The antibody covered a patch of an RNA ligase family protein from Mesorhizobium where strands, loops and helices met, mixing hydrophobic side chains with exposed acidic ones.

Target: MSKRAKVNGGRLEFIPPQIPTPVERLPEDEGWVHEANLDGYRTQLIINNGAVRLYSKNGRDWTTKYWPIALAVDLPCRTAILDGEVIVPGEQGAPDCPALEAAIWNEPSRLVFVAFDILHLDGRDLASLPLLQRKHALWQLIEPGLGKIQYSEHFQGSALAIFRTGGKMGLEGIISKRADSRYRSGPSETWLKAKYFEEADF

Starting antibody Fv: VH: QVQLQQPGTELVNPGASLKMSCKTSGYTFTNYVMHWVKQTPGQGLEWIGAIIVYSGRTSYSQKFKGKATLTTDTSSSTAYMQLSSLTSEDSAVYYCARLQRRSFKYWGQGTSVTVSS VL: QIVLTQSPSSLAVSVGEKVTLSCKSSQSLFLAYALKNSLAWYQQKSGRSPKLLLHWASTRESGVPDRFTGSGSGTDFTLTISSVKAEDLAVYYCQQSFDNSITFGGGTKLEIK

Folding the sequences together gives this model.
Amino acid sequence: MSKRAKVNGGRLEFIPPQIPTPVERLPEDEGWVHEANLDGYRTQLIINNGAVRLYSKNGRDWTTKYWPIALAVDLPCRTAILDGEVIVPGEQGAPDCPALEAAIWNEPSRLVFVAFDILHLDGRDLASLPLLQRKHALWQLIEPGLGKIQYSEHFQGSALAIFRTGGKMGLEGIISKRADSRYRSGPSETWLKAKYFEEADF
Amino acid sequence: QVQLQQPGTELVNPGASLKMSCKTSGYTFTNYVMHWVKQTPGQGLEWIGAIIVYSGRTSYSQKFKGKATLTTDTSSSTAYMQLSSLTSEDSAVYYCARLQRRSFKYWGQGTSVTVSS
Amino acid sequence: QIVLTQSPSSLAVSVGEKVTLSCKSSQSLFLAYALKNSLAWYQQKSGRSPKLLLHWASTRESGVPDRFTGSGSGTDFTLTISSVKAEDLAVYYCQQSFDNSITFGGGTKLEIK
Repeated sequence: MSKRAKVNGGRLEFIPPQIPTPVERLPEDEGWVHEANLDGYRTQLIINNGAVRLYSKNGRDWTTKYWPIALAVDLPCRTAILDGEVIVPGEQGAPDCPALEAAIWNEPSRLVFVAFDILHLDGRDLASLPLLQRKHALWQLIEPGLGKIQYSEHFQGSALAIFRTGGKMGLEGIISKRADSRYRSGPSETWLKAKYFEEADF
Repeated sequence: QVQLQQPGTELVNPGASLKMSCKTSGYTFTNYVMHWVKQTPGQGLEWIGAIIVYSGRTSYSQKFKGKATLTTDTSSSTAYMQLSSLTSEDSAVYYCARLQRRSFKYWGQGTSVTVSS
Repeated sequence: QIVLTQSPSSLAVSVGEKVTLSCKSSQSLFLAYALKNSLAWYQQKSGRSPKLLLHWASTRESGVPDRFTGSGSGTDFTLTISSVKAEDLAVYYCQQSFDNSITFGGGTKLEIK
């Protein structure tokens, strides 16, 4: 039996994630930024006065499965809600999803949390801010740049060039996001996902 | 403006310990990781280790474990490196440097350490 | 540990010549969540600290002349100086930060004839 957690004063609640909409072509107009589509498990990391919890996209508590990530959290904040992806880097640095399932069971020390958004910081609701302001706050929070908590870079410029680069490097796809958009749970027209087409579909 | 200030030279005896400083200004000291780099003519640039200022957590290159100890004093915005059991192989220039987006944009001017024979 | 091998170890060129410096990594430096290679280039003049020229393999730092360009990906990287000036006398280093460790190449000393 679950109880509604209090939002005020000491606990932070899981926020259902924003879901990108699949598209065949990424937008080329100037209002968009682009990120790698990481082939891992969507995860929300919540910091509450030293306590760290990690939730799946469905709000299930996976903290014990992700214990090396939880232990590695050492960030200059009292409270935060980070949105990201748990991955296992492959030998070339690209995410390796089959290895992720095995690592969760057998080698959780290989897990990395790659954050691409922040929804709450030290009592402030950031979800209502434009994406680029949220990503800037996130970057400032997690900039040492090394370890198990990593920042997902965003890129401006040609979506086609970024898409071609990602395809050559073996990525699953690219996510384009409206630079001025607010965070909103559920299916979204401000987050668009394009996947690479595989020859095996012949 | 970001500045990292180091003393210019240190002359020390073999077997002694040396604690050198890196005084910072122009940014929020606790928000960044401080790194240390050794430079010798024969071996070039070698990463020594890093300290996460807000927690004091350290990471060292395997070569420098037991040789270097990194600390900070947040009240003075100063990072420190102590070298123990000095030998002539420790004679080098030592830099503090701040990592940003995986590269060292800001460097101290370096402390030239000479271990007398 | 990721090893960076720079070549040549030294060279001498005349002002105005094009120079190409190589940095090879023992493993790929590509970061999927950055869509870029985690490699930086530094210039160090005698008696001074290193100066960052390029990060992400090819992104020029503010104030660095456009005659300096970086290229390459994966394991093979190049710093090109399109028309060398006398002030380019320096040692050039590459550096990786792909994982939790940081390593530098051995350096290339550029001399002006």

All structures and binding outcomes here came from computer prediction, with no experimental measurement. Numbering runs sequentially along each chain, without an antibody scheme. Binder residues are marked heavy-chain or light-chain; all others belong to the target.

At the start, the heavy chain lay against D74–P76 and W139–P144, while the first light-chain binding loop reached L38, V114 and Q150–F155.

## Step 1: Heavy-chain 57 and 100

Heavy-chain R57→D with Q100→L was expected to reduce affinity sharply. The old side chains had touched D74 and W139, respectively, but the variant could not be placed reliably. An aspartate beside D74 may have introduced charge repulsion.

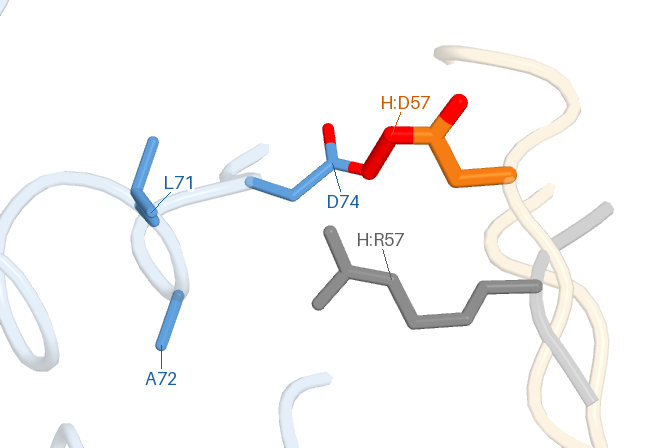
Heavy-chain R57→D near L71, A72 and D74, with the old side chain gray, the new orange and target residues blue. These views use one predicted model apiece and draw its polar contacts as dashes; only those that persist from model to model count as bonds in the text.

## Step 2: Position 33 of both chains

Heavy-chain V33→A and light-chain Y33→W came out ahead in the prediction, becoming the running best. The alanine gave up contact with P144. The tryptophan kept tyrosine's contacts, including a backbone hydrogen bond with E153, reached I87, P89 and S152, and hydrogen-bonded to Q150. Its larger ring plausibly filled this mostly hydrophobic pocket better, though neither replacement was tested alone.

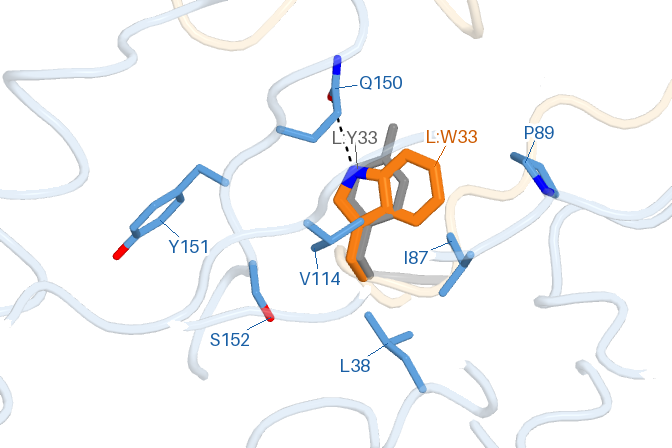
Light-chain Y33→W among L38, I87, P89, V114 and Q150.

## Step 3: Light-chain 33 and 35

With light-chain W33→I and L35→P, predicted affinity was far lower. No dependable binding arrangement emerged. Isoleucine lacked the pocket-filling ring, while proline displaced a leucine touching F155 and L171 and may have distorted the loop.

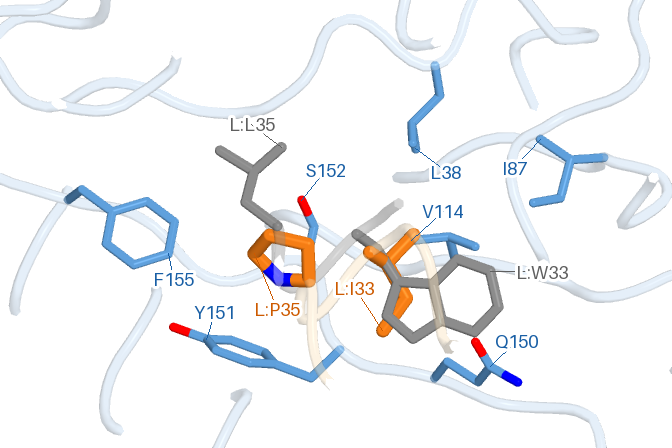
Light-chain W33→I and L35→P near L38, V114 and F155.

## Step 4: Heavy-chain 101 and light-chain 99

Heavy-chain R101→F plus light-chain D99→F left predicted affinity about unchanged, so the running best stayed. Heavy-chain F101 kept the W139 contact and made a backbone hydrogen bond to E143, but lost arginine's salt bridge with E153. Light-chain F99 newly reached V112 and G147. These changes may have offset each other.

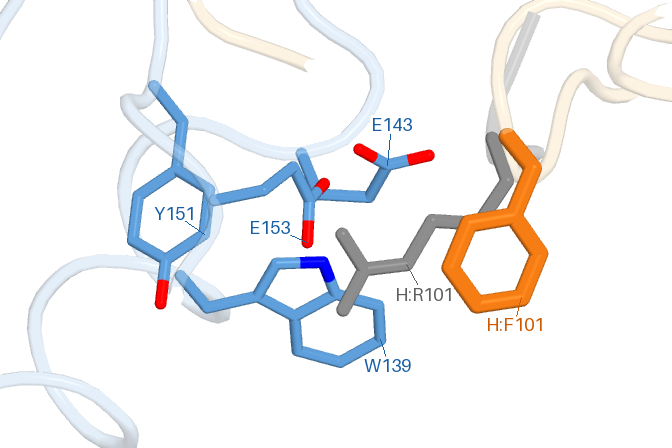
Heavy-chain R101→F near W139, E143 and E153.

## Step 5: Heavy-chain 54 and light-chain 34

The variant with heavy-chain Y54→Q and light-chain A34→G was predicted to bind much more weakly. Glutamine retained P76 but lost L75, and the heavy-chain R101 salt bridge disappeared. Glycine, like alanine, only grazed E153 and F155. Losing a flat aromatic surface or loosening the light-chain loop could have been responsible.

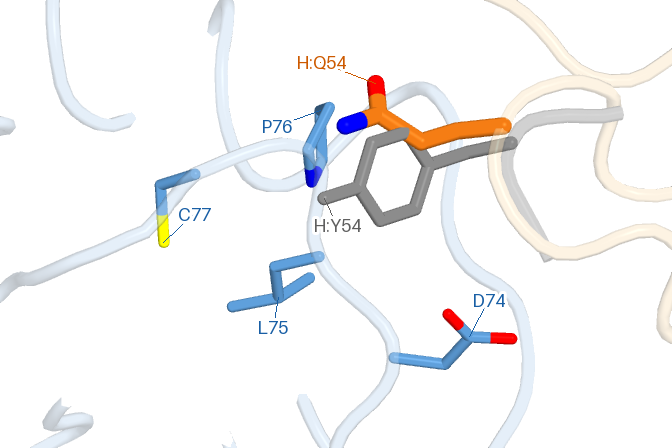
Heavy-chain Y54→Q beside L75 and P76.

## Step 6: Heavy-chain 32 and light-chain 31

Heavy-chain Y32→R and light-chain L31→K came out level in the prediction and were not retained. Despite its opposite charge, arginine engaged E143 less than tyrosine had. The lysine gained a hydrogen bond to Q150 as heavy-chain R102 lost one, suggesting a simple exchange of partners.

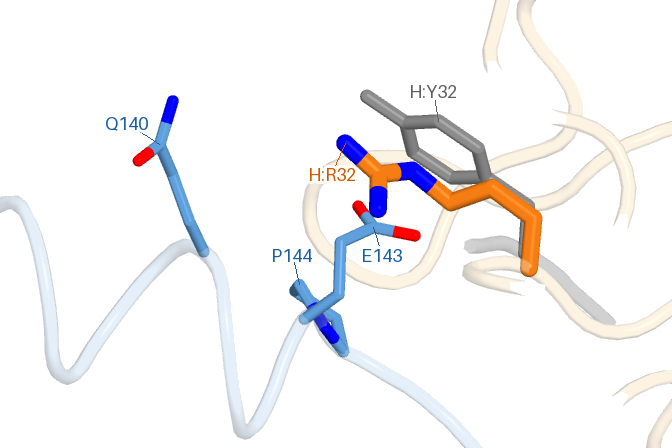
Heavy-chain Y32→R near E143 and P144.

## Step 7: Heavy-chain 99 and 102

Heavy-chain L99→K with R102→Y was expected to enhance affinity and became the running best. Tyrosine preserved the hydrogen bond to Q150. Lysine left L146 and only brushed E143, while heavy-chain A50 took up contact with L146. These modest shifts did not clearly explain the gain.

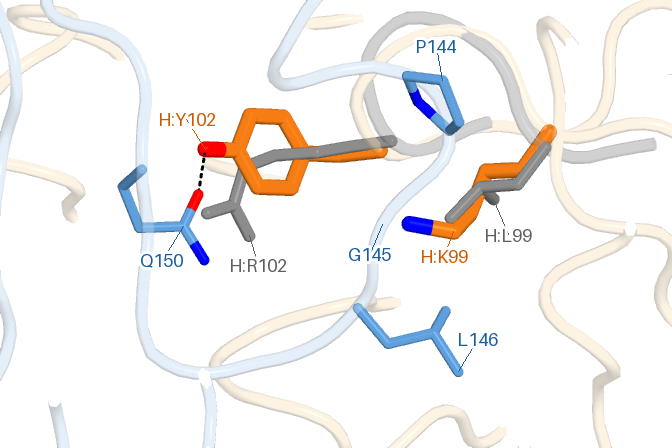
Heavy-chain R102→Y and L99→K near L146 and Q150.

## Step 8: Heavy-chain 55 and light-chain 32

Predicted affinity was lower with heavy-chain S55→T and light-chain A32→I. Threonine touched D74 without serine's hydrogen bond. Isoleucine exchanged P95 for L38, Q92 and L171, while light-chain S28 lost its hold on Q92. Both larger side chains may have disturbed close fits.

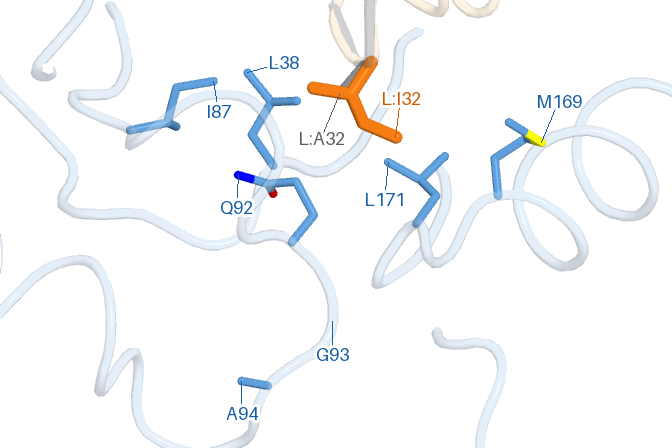
Light-chain A32→I near L38, Q92 and L171.

## Step 9: Light-chain 32 and 34

Light-chain A32→I, now paired with A34→M, again came out behind in the prediction. Isoleucine kept P95 and added A94 and M169–L171, while methionine touched E153 as alanine had. Heavy-chain contacts with L75, E143 and G145 disappeared. The repeated loss suggested that isoleucine fitted poorly here despite touching more of the target.

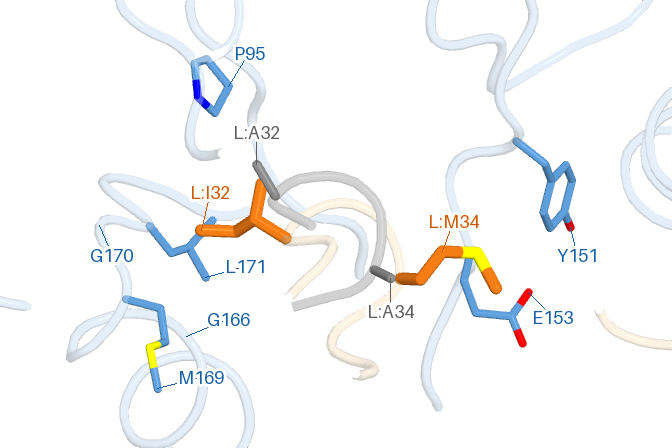
Light-chain A32→I and A34→M near P95, E153 and M169.

## Step 10: Heavy-chain 52 and light-chain 34

Heavy-chain I52→M with light-chain A34→M was predicted to bind more tightly, and became the running best. Heavy-chain M52 kept D74 and exchanged G145 and L146 for P76, while heavy-chain A33 picked up L146. Light-chain M34 extended to Y151. Flexible, unbranched side chains may have suited both surfaces, and light-chain M34 now seemed less likely to have caused the previous loss.

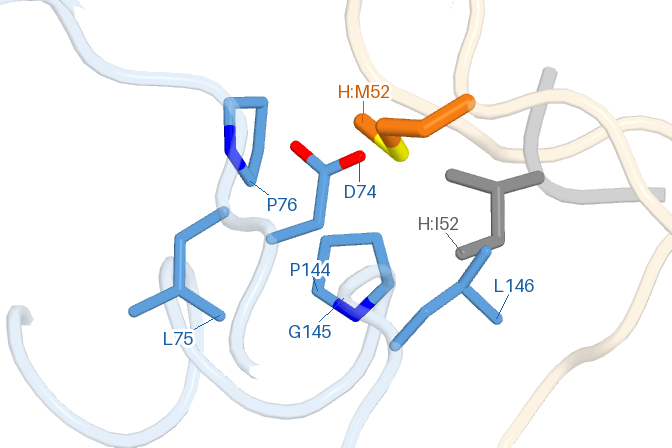
Heavy-chain I52→M near D74, P76 and L146.

## Step 11: Light-chain 28 and 30

Light-chain S28→G and F30→I made little difference to predicted affinity and were set aside. They formed backbone hydrogen bonds with E91 and Q92, respectively, and isoleucine kept phenylalanine's M169 contact. However, light-chain A32 lost its backbone bond with G93, perhaps cancelling any gain.

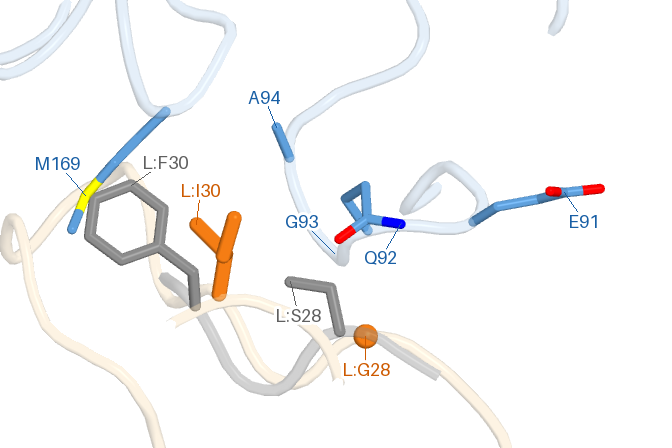
Light-chain F30→I and S28→G near E91, Q92 and M169.

## Step 12: Heavy-chain 52 and light-chain 100

Heavy-chain M52→W and light-chain N100→Y gave what was expected to be a much weaker binder. Tryptophan exchanged P76 for A72 and L146, and tyrosine lost asparagine's hydrogen bond to the G147 backbone. Either ring may have been too bulky for its site.

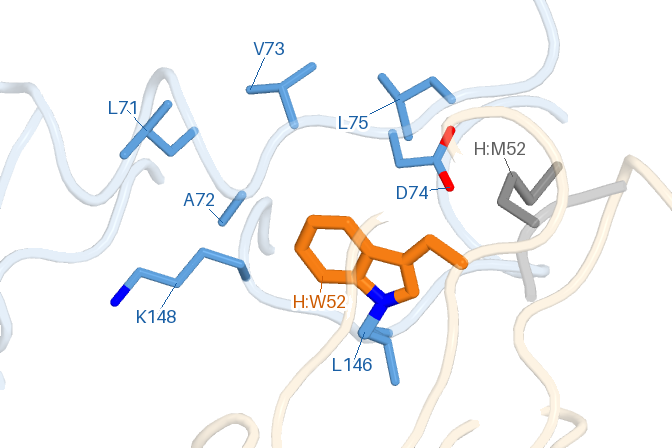
Heavy-chain M52→W near A72, D74 and L146.

## Step 13: Heavy-chain 55 and light-chain 31

Heavy-chain S55→N plus light-chain L31→N fell far behind in the prediction. Light-chain N31 hydrogen-bonded to Q150, which leucine had merely touched, but heavy-chain N55 lost the bond to D74. As in step 8, this suggested that serine's small hydroxyl side chain suited that carboxylate.

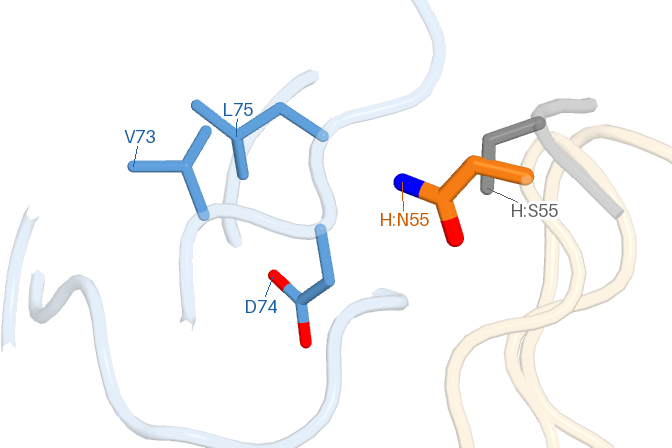
Heavy-chain S55→N beside V73, D74 and L75.

## Step 14: Heavy-chain 52 and light-chain 28

For heavy-chain M52→S with light-chain S28→Y, predicted affinity was much lower. The new side chains hydrogen-bonded to D74 and Q92, respectively. Yet the methionine's P76 contact went, and heavy-chain Y54 lost its bond to the R78 backbone. The added polar contacts apparently did not compensate.

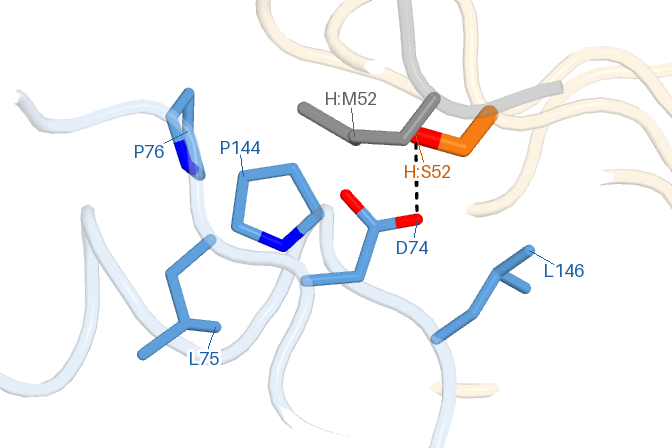
Heavy-chain M52→S near D74 and P76.

## Step 15: Heavy-chain 54 and 102

Heavy-chain Y54→K and Y102→R were expected to reduce affinity greatly. Lysine retained P76 but lost C77 and the R78 backbone bond. Arginine only skimmed Q150, whereas tyrosine had by then rested against W139 and E143. Flexible charged chains seemed poor substitutes for these rings.

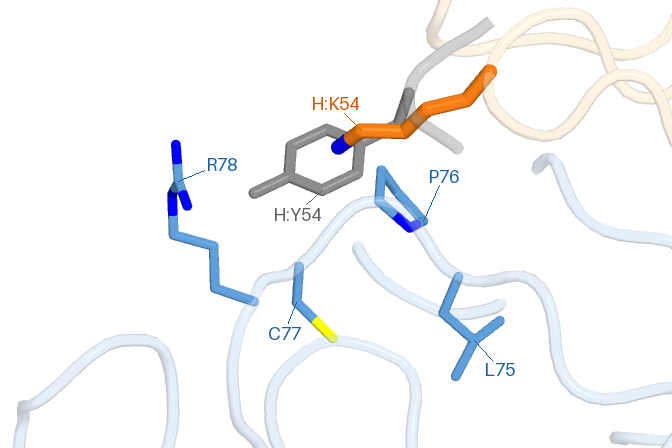
Heavy-chain Y54→K near P76, C77 and R78.

## Step 16: Heavy-chain 31 and light-chain 34

With heavy-chain N31→L and light-chain M34→Y, the design was predicted to bind far more weakly. Leucine settled against P76, and tyrosine added a hydrogen bond to the Y151 backbone. Meanwhile heavy-chain M52 lost P76, heavy-chain Y54 lost its R78 bond, and light-chain W33 lost P95. The added bulk may have displaced these neighbors.

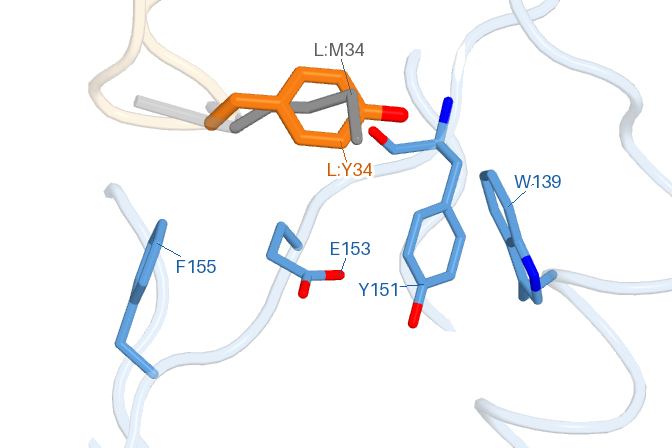
Light-chain M34→Y near Y151 and E153.

## Step 17: Heavy-chain 32 and 101

Heavy-chain Y32→K with R101→K left predicted affinity essentially the same and was not adopted. Heavy-chain K32 traded contact with P144 for a salt bridge with E143. Heavy-chain K101 kept its backbone bond to E143, which probably explained why this position tolerated different side chains.

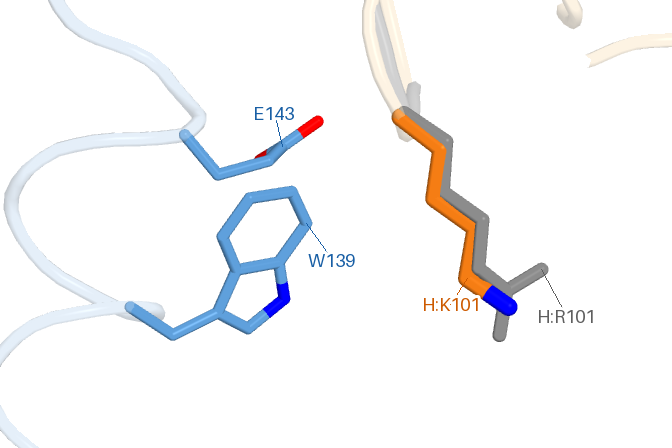
Heavy-chain R101→K near W139 and E143.

## What the predictions favored

The best design came from step 10 and was expected to be a much stronger binder than the start, with a confidently modelled interface. It carried heavy-chain V33→A, I52→M, L99→K and R102→Y, and light-chain Y33→W and A34→M.

Final antibody Fv: VH: QVQLQQPGTELVNPGASLKMSCKTSGYTFTNYAMHWVKQTPGQGLEWIGAIMVYSGRTSYSQKFKGKATLTTDTSSSTAYMQLSSLTSEDSAVYYCARKQRYSFKYWGQGTSVTVSS VL: QIVLTQSPSSLAVSVGEKVTLSCKSSQSLFLAWMLKNSLAWYQQKSGRSPKLLLHWASTRESGVPDRFTGSGSGTDFTLTISSVKAEDLAVYYCQQSFDNSITFGGGTKLEIK

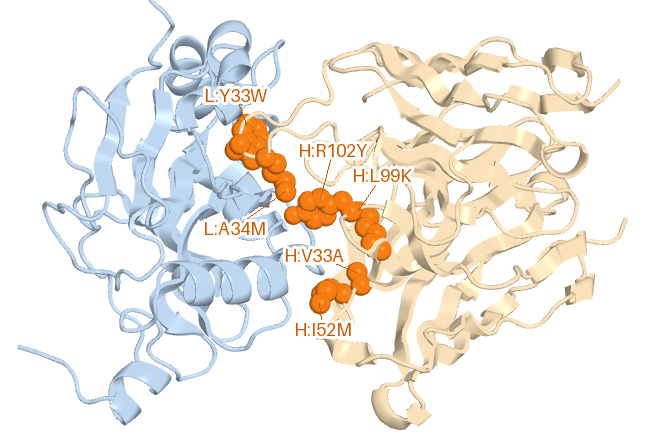
The final complex, with the target pale blue, the binder pale orange and side chains changed from the start as orange spheres.

Because replacements came in pairs, individual preferences remained inferences. On the light chain, the predictions favored a large aromatic ring at 33, in the pocket lined by L38, I87, P89 and V114. Around it they favored a small residue at 32, methionine at 34, leucine at 35 against F155, I162 and F163, and asparagine at 100 bonded to the G147 backbone.

On the heavy chain, they favored a medium hydrophobic side chain at 52, tyrosine at 54 over P76, serine at 55 and arginine at 57 beside D74, and tyrosine at 102 against W139 and E143. Heavy-chain 32 and 101 were more tolerant, although positive charge at 32 brought no evident gain.

The predictions argued against negative charge near D74, removing the aromatic rings at light-chain 33 or heavy-chain 54, and adding bulk or hydrogen bonds at the expense of established neighboring contacts.